Engineer: The target is the L-amino acid N-acyltransferase YncA from Bacteroidota, or possibly one domain of it: MEKITIRDVRKEDCPRIMELIQELAVYEKAPEAVTVTFEEFEAAGFGENPVWKAFAAVHTDNDQETIVGFALYYVRYSTWKGCRLYLEDLVVTESFRGKRIGHLLFERLFEEVREKKFNGINWQVLEWNEPAIRFYKKLNASFDPEWWNASIDF

The starting design is a 68-residue minibinder: QPSDAELNQGLRKLAIPAALQDDEEEIKEMGKYAGKQAREQGFSEEQIRAVLRFLGVTPEEYYAYLAQ

Modelled complex:
């Protein structure tokens, strides 16, 4: 019998999580776009000073388990609002899209917000992506377009 | 002018709504829209095809959309 369950990502899942991250880069035939090494990625989640946490969507078919999606976050601290969940990646592999798996992952993130007593959840949206913005507004998301993301690379 | 690095960053931001949509038809509609936006921003045809593949849109569906 087929089913989808959500659980915490474990250290041994990291190779599969990296495969799913690489799916984005492979569409461009530019795998070097993902510059973090596996060792850096793994340590960032399960090393001495973990930075990210993640939840896996696991598809089970006749006792065969496959991770088909994940949600990965880190804590963004606001000196005015406190800790907030910053969603870095929400990925569902192509063959499993349209099956509400992303909603299951998002529901788990909401549970995490309540359990950890975070004050909210943040992610990024492409400013021109009106269909996505309309969808997020149905989820009661707010948008603040006045703040630009500035960066310097070293 | 737009680089492959810019395309990859955009694809990461499209992954979230693609994962959340309940309906494959809505994912395809978002993909057609994203392809059109990429074209208007000056991405190459090869780069646009990458957006379409990521969201499950065939070239035929895309060009029919542009003709509207």
């Amino acid at each position: 019998m087929e089913k989808i369950t959500i659980r915490d990502v474990r250290k041994e899942d990291c190779p599969r999580i990296m495969e799913l991250i690489q799916e984005l880069a492979v569409y461009e035939k530019a795998p070097e776009a993902v510059t973090v090494t596996f060792e850096e990625f793994e340590a960032a989640g399960f090393g001495e000073n973990p930075v990210w946490k993640a939840f896996a969507a696991v598809h089970t078919d006749n006792d065969q388990e496959t991770i088909v999606g994940f949600a990965l976050y880190y804590v963004r601290y606001s000196t005015w609002k406190g800790c907030r969940l910053y969603l870095e990646d929400l990925v569902v592999t192509e063959s499993f899209r349209g099956k509400r798996i992303g909603h299951l992952l998002f529901e788990r993130l909401f549970e995490e917000v309540r359990e950890k007593k975070f004050n909210g959840i943040n992610w990024q949206v492409l400013e021109w992506n009106e269909p996505a913005i309309r969808f997020y507004k149905k989820l009661n998301a707010s948008f603040d377009p006045e703040w630009w993301n500035a960066s310097i690379d070293f | 002018q737009p680089s492959d690095a810019e395309l990859n960053q955009g694809l990461r931001k499209l992954a979230i709504p693609a994962a959340l949509q309940d309906d494959e038809e809505e994912i395809k509609e978002m993909g057609k829209y994203a392809g059109k936006q990429a074209r208007e921003q000056g991405f190459s045809e090869e780069q646009i095809r990458a957006v379409l593949r990521f969201l499950g849109v065939t070239p035929e569906e895309y060009y029919a959309y542009l003709a509207q």

How does it sit on the target?

Analyst: Its placement is uncertain, so its contacts cannot be assigned. All structures and binding effects here are predictions from computer-modelled interfaces, not measurements.

Engineer: What does L to V at position 14, in the binder's first helix, do?

Analyst: Predicted affinity falls. Valine is shorter and less suited to helices, but neither version has a reliable placement, so contacts offer no explanation. The start remains the incumbent, the best design so far and the base for each mutant.

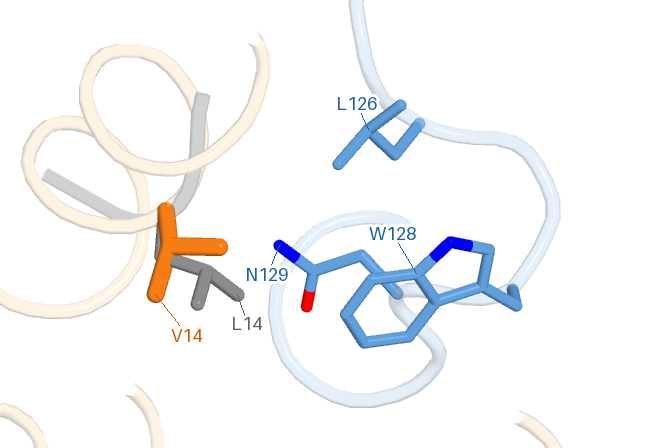
L to V at position 14, with the old side chain gray, the new one orange, and target L126, W128 and N129 blue. These views use one predicted model apiece and draw its polar contacts as dashes; only those that persist from model to model count as bonds in the text.

Engineer: And Q to I at position 21, in the loop after that helix?

Analyst: Predicted affinity rises sharply, and this mutant becomes the incumbent. The binder now has a defined placement, with I21 against target F135. That aromatic ring probably favors a hydrophobic partner over a polar amide.

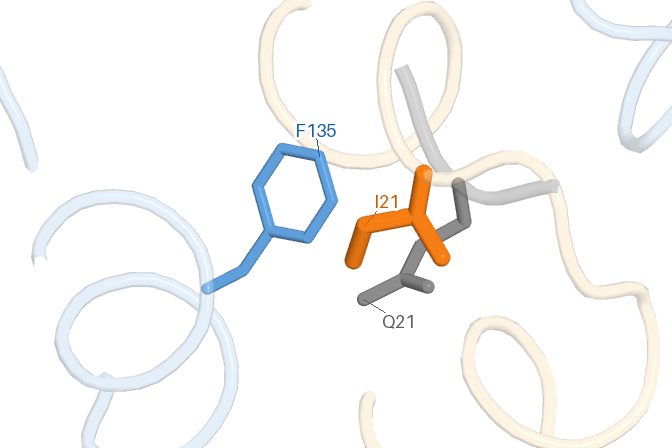
Q to I at position 21, with target F135.

Engineer: What about Y to F at position 33, in helix two, with F to W at position 54, in helix three?

Analyst: The pair is expected to reduce affinity. Residue 33 still meets target W128, E130 and P131. The larger W54 keeps target L24 but trades V26 for packing on E23, Y27 and R97, while binder D4, L7 and A18 lose contacts. Neither mutation can be blamed individually.

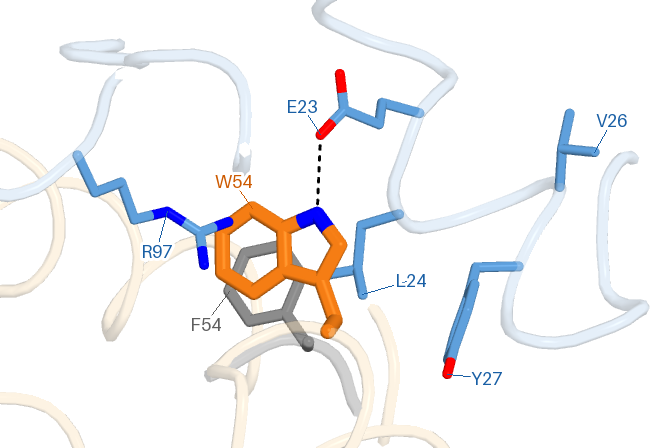
F to W at position 54, with target E23, L24, V26, Y27 and R97.

Engineer: How does N to A at position 8, in helix one, fare?

Analyst: Predicted affinity increases, so A8 is kept. Asparagine touches target A25 and A33, whereas alanine has no consistent partner. Binder F54 gains packing against target R97, and binder D4, L7 and E46 let go of target Y27. The contacts give no clear cause, though alanine's preference for helices may help.

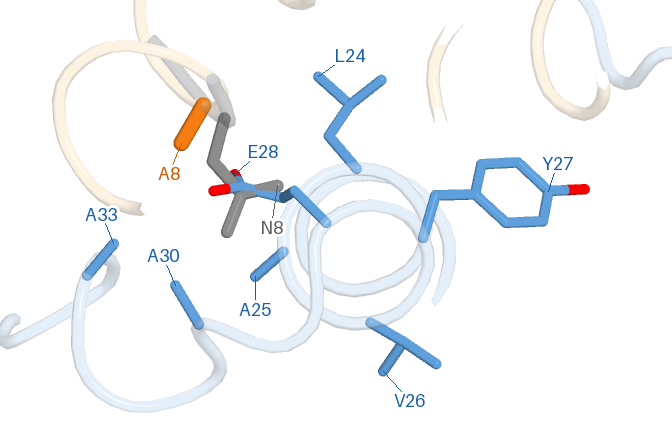
N to A at position 8, with target L24, A25, Y27, E28 and A33.

Engineer: Take A to F at position 8 with F to R at position 54.

Analyst: Predicted affinity falls steeply. F8 reaches target A25, but R54 gives up packing against target R97, retaining the backbone hydrogen bond, and binder L14 leaves target L126. A positive charge near that arginine may be unfavorable, though bulk at position 8 could also matter.

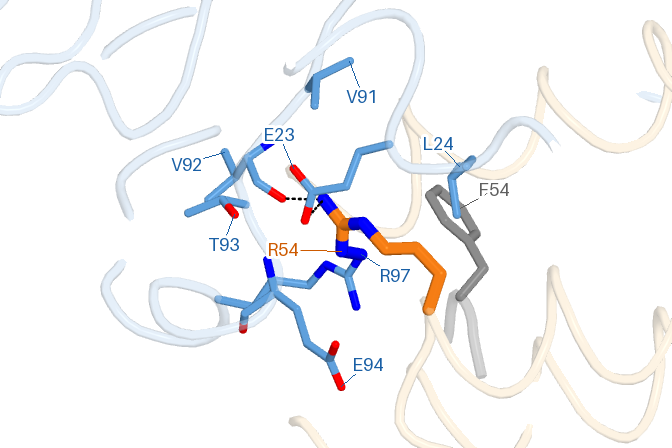
F to R at position 54, with target E23, L24, E94 and R97.

Engineer: And G to I at position 10, in helix one, with I to M at position 21?

Analyst: Together they are expected to enhance affinity, and both join the incumbent. Glycine only grazes target L126, while isoleucine rests against target W128. Methionine preserves the contact with target F135. Covering the tryptophan and steadying the helix are plausible benefits, but either mutation could be responsible.

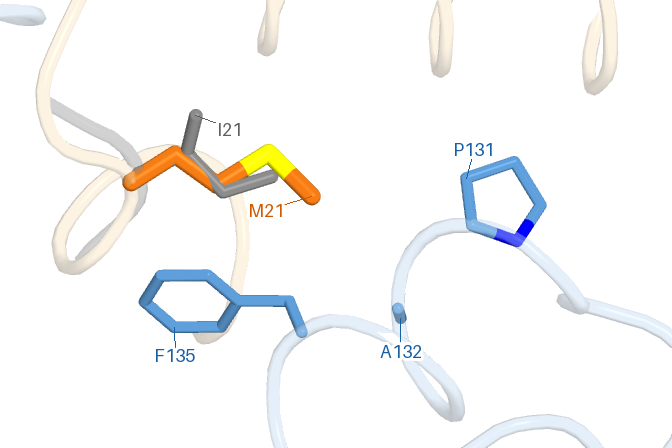
I to M at position 21, with target P131, A132 and F135.

Engineer: What of D to E at position 4 and L to A at position 7, early in helix one?

Analyst: Predicted affinity decreases. Both original residues lie against target E28. E4 escapes that like charge but only brushes target K29 and A30, and A7 has no lasting contact. The lost packing may outweigh any relief from repulsion.

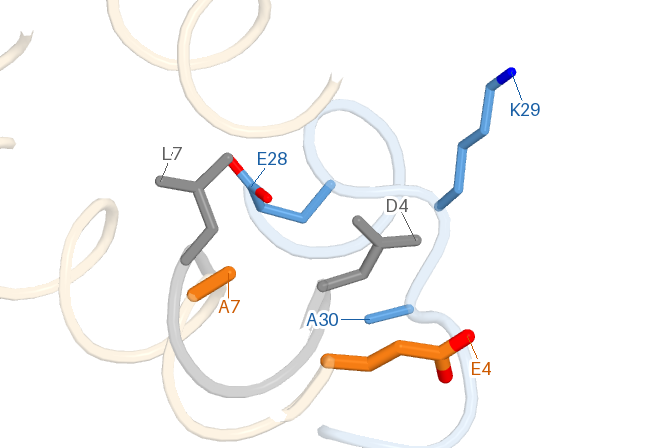
D to E at position 4 and L to A at position 7, with target E28, K29 and A30.

Engineer: How about A to W at position 34, in helix two?

Analyst: There is a large fall in predicted affinity. Either residue touches target W128, but in the mutant binder I10 loses its packing there and binder Y33 loses its hydrogen bond to that residue's backbone. The bulky ring probably crowds its neighbors.

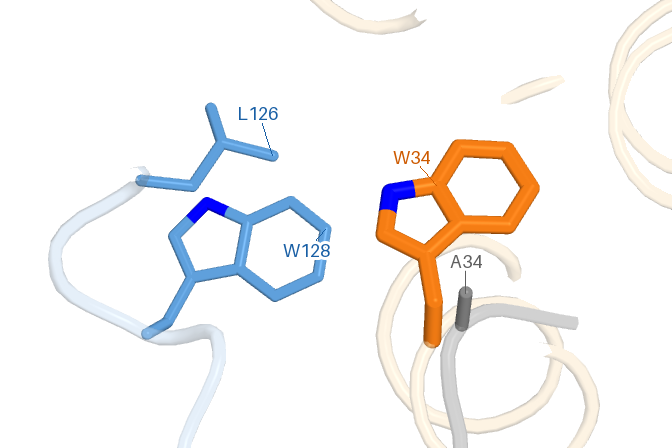
A to W at position 34, with target L126 and W128.

Engineer: And D to E at position 23 with E to L at position 24, where the loop enters helix two?

Analyst: Predicted affinity falls. Residue 23 still skims target G98, L24 sits closer against target R97 and G98, and binder L20 and D22 gain hydrogen bonds to target H103. These added contacts do not account for the decline.

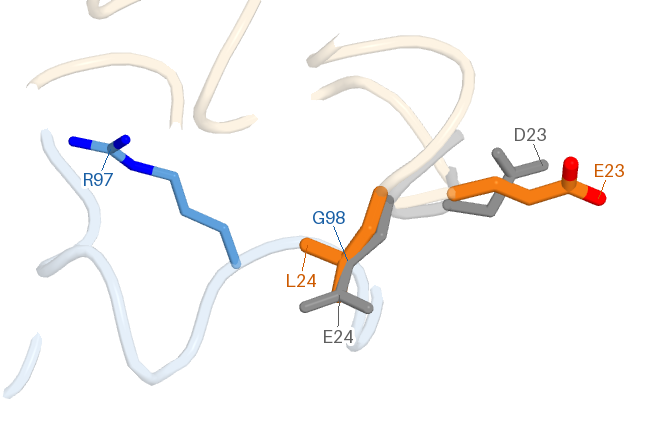
D to E at position 23 and E to L at position 24, with target R97 and G98.

Engineer: What does Q to M at position 37, in helix two, do?

Analyst: Predicted affinity is about level, so Q37 stays. Both side chains lie against target W128. Binder Q41 gains contact with that tryptophan while binder Y33 loses its hydrogen bond there, perhaps an even trade.

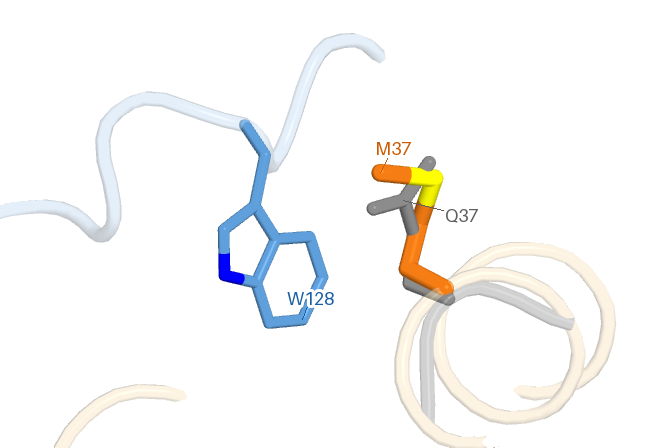
Q to M at position 37, with target W128.

Engineer: And M to I at position 30, in the same helix?

Analyst: This mutation is expected to reduce affinity. Methionine spans target N129 and P131, while isoleucine shifts to P131 and A132. A flexible, unbranched chain may follow this junction of loop and helix better.

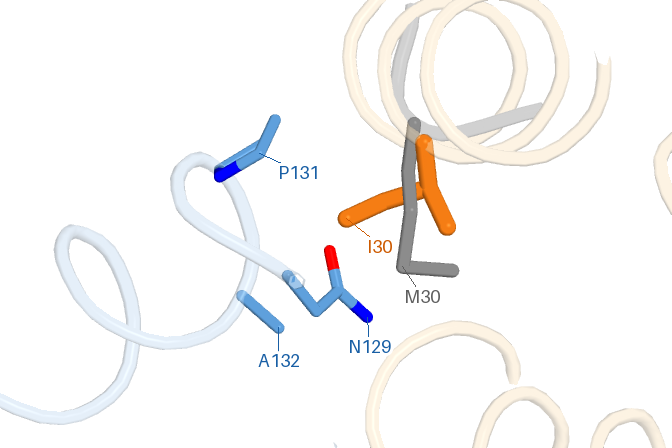
M to I at position 30, with target N129, P131 and A132.

Engineer: How does I to Q at position 16, in helix one, compare?

Analyst: Predicted affinity holds roughly steady, and the incumbent keeps I16. Glutamine retains target L90, adds W123 and hydrogen-bonds to Y136, but binder K13 and A19 lose packing. Those losses, or the cost of burying an amide, may offset the gains.

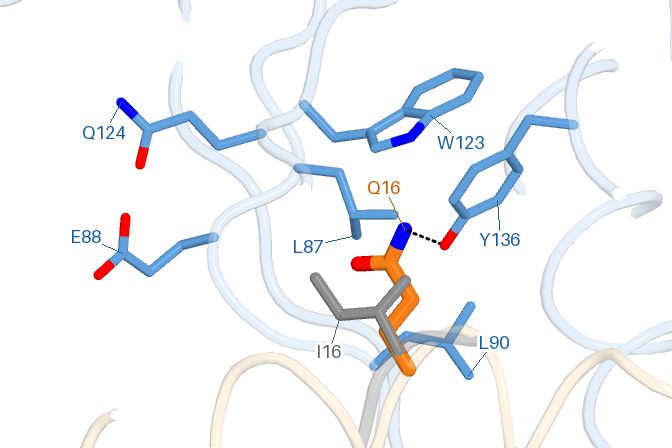
I to Q at position 16, with target L90, W123, Q124 and Y136.

Engineer: What about F to W at position 54 by itself?

Analyst: Predicted affinity decreases. In the incumbent, F54 nestles against target L24, Y27 and R97, with backbone hydrogen bonds to Y27 and R97. Tryptophan picks up target A25 but loses Y27, and binder R12 and A18 lose packing too. The smaller ring seems to fit better.

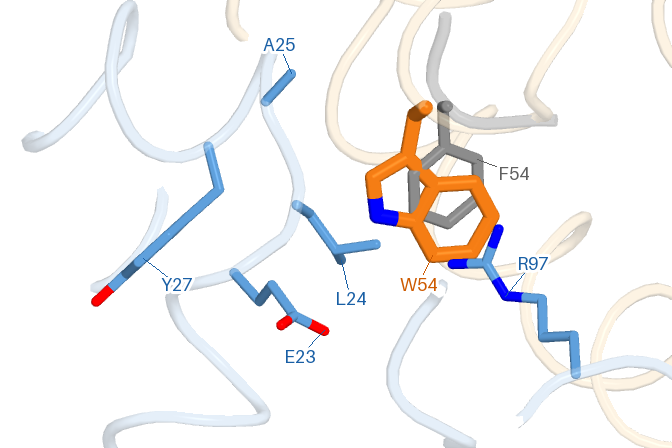
F to W at position 54, with target E23, L24, A25, Y27 and R97.

Engineer: And Y to A at position 33 with F to Q at position 54?

Analyst: Predicted affinity falls for this mutant. Y33 covers target W128, E130 and P131, hydrogen-bonding to E130 and the W128 backbone, whereas alanine reaches only P131. Q54 loses target Y27 and the packing against R97. Both rings probably contribute, though their shares cannot be separated.

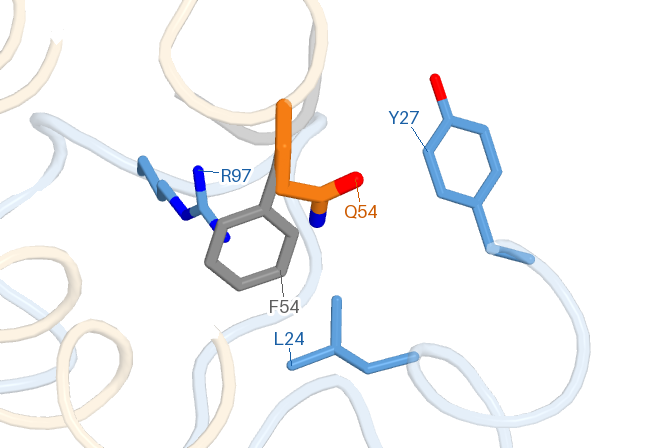
F to Q at position 54, with target L24, Y27 and R97.

Engineer: Take M to Q at position 21 with L to F at position 55, in helix three.

Analyst: They are expected to reduce affinity. Q21 still meets target F135, and residue 55 remains at the fringe of target R97. Elsewhere, binder E26 loses its salt bridge to target K138, and binder A18 and M30 shed contacts. This fits a hydrophobic preference at position 21 without isolating it.

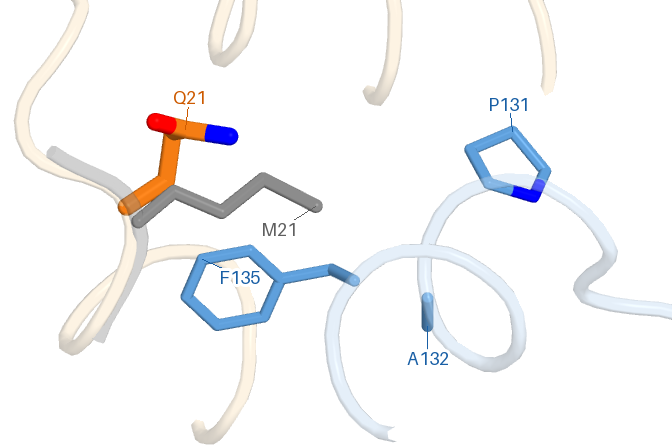
M to Q at position 21, with target P131, A132 and F135.

Engineer: What of D to I at position 4 with V to H at position 51, in helix three?

Analyst: Predicted affinity decreases greatly. Residue 4 moves from target E28 to A30, and H51 makes a backbone hydrogen bond to E28, which valine hardly reaches. Binder A18 leaves target R97, and binder Y33 loses its bond to target W128. Those losses may contribute, but the size of the drop is unexplained.

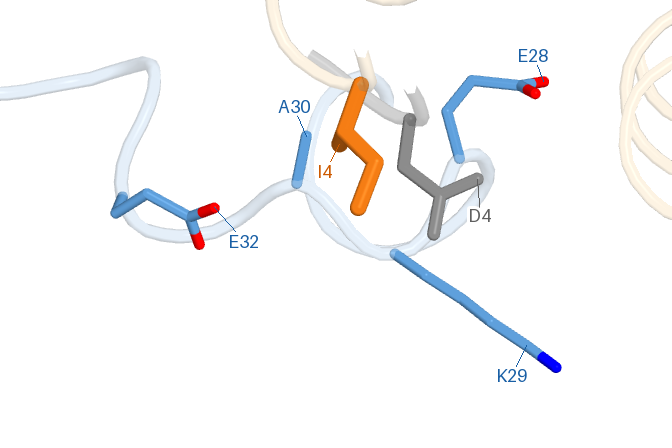
D to I at position 4, with target E28, K29, A30 and E32.

Engineer: And L to R at position 11, in helix one, with E to R at position 26, in helix two?

Analyst: Predicted affinity falls sharply. Residue 11 switches from target E28 to L24, which binder R12 vacates. R26 touches target F135 but replaces the salt bridge to K138 with a like-charge encounter, and binder A19 loses its backbone bond to target G102. Repulsion is a likely factor, though R11 may share the blame.

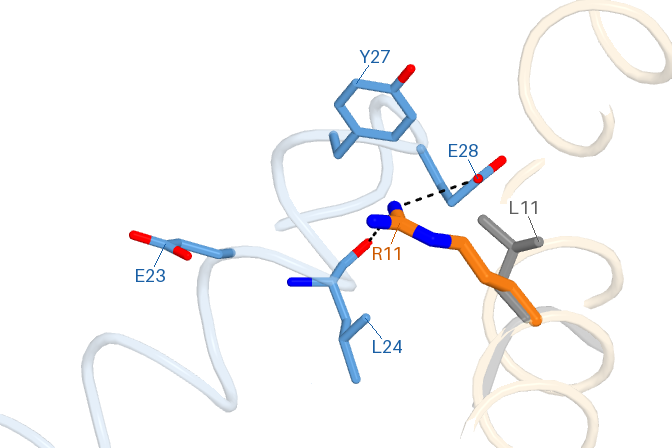
L to R at position 11, with target E23, L24, Y27 and E28.

Engineer: Which design ranks highest overall?

Analyst: The one carrying A8, I10 and M21, whose predicted affinity is far above the start's and whose modelled interface is confident: QPSDAELAQILRKLAIPAALMDDEEEIKEMGKYAGKQAREQGFSEEQIRAVLRFLGVTPEEYYAYLAQ

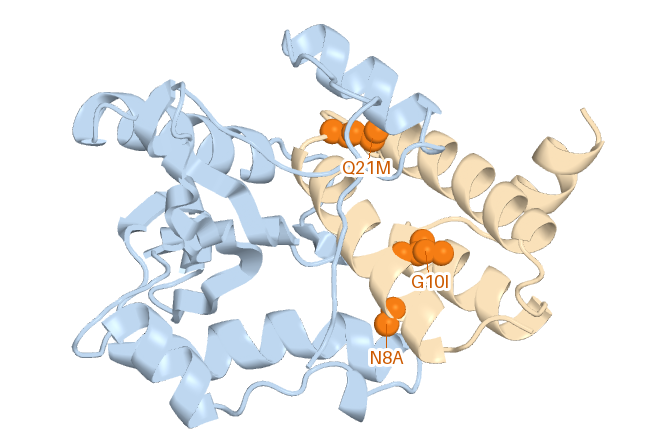
The whole complex, with the target pale blue, the binder pale orange, and side chains that differ from the start as orange spheres.

Engineer: What does this target want from a binder?

Analyst: The predictions favor hydrophobic cover for target F135 and W128. That means isoleucine or methionine at binder position 21, with the best design pairing M21 with I10. Nearby, they favor Y33, a flexible M30 and a small A34, while position 37 accepts glutamine or methionine. They also prefer alanine at position 8, and phenylalanine at 54 against target L24, Y27 and R97.

In the model, binder I16, A19 and L20 gather around target L90, with glutamine tolerated at 16. Salt bridges join binder R12 to target E88 and D89, binder D22 to target R100, and binder E26 to target K138, although no mutant isolates their value.

The predictions argue against tryptophan at 34 or 54 and, from paired mutations only, against reversing the charge at 26, removing the rings at 33 and 54, or giving up the packing on target E28. Extra contacts alone do not ensure higher predicted affinity.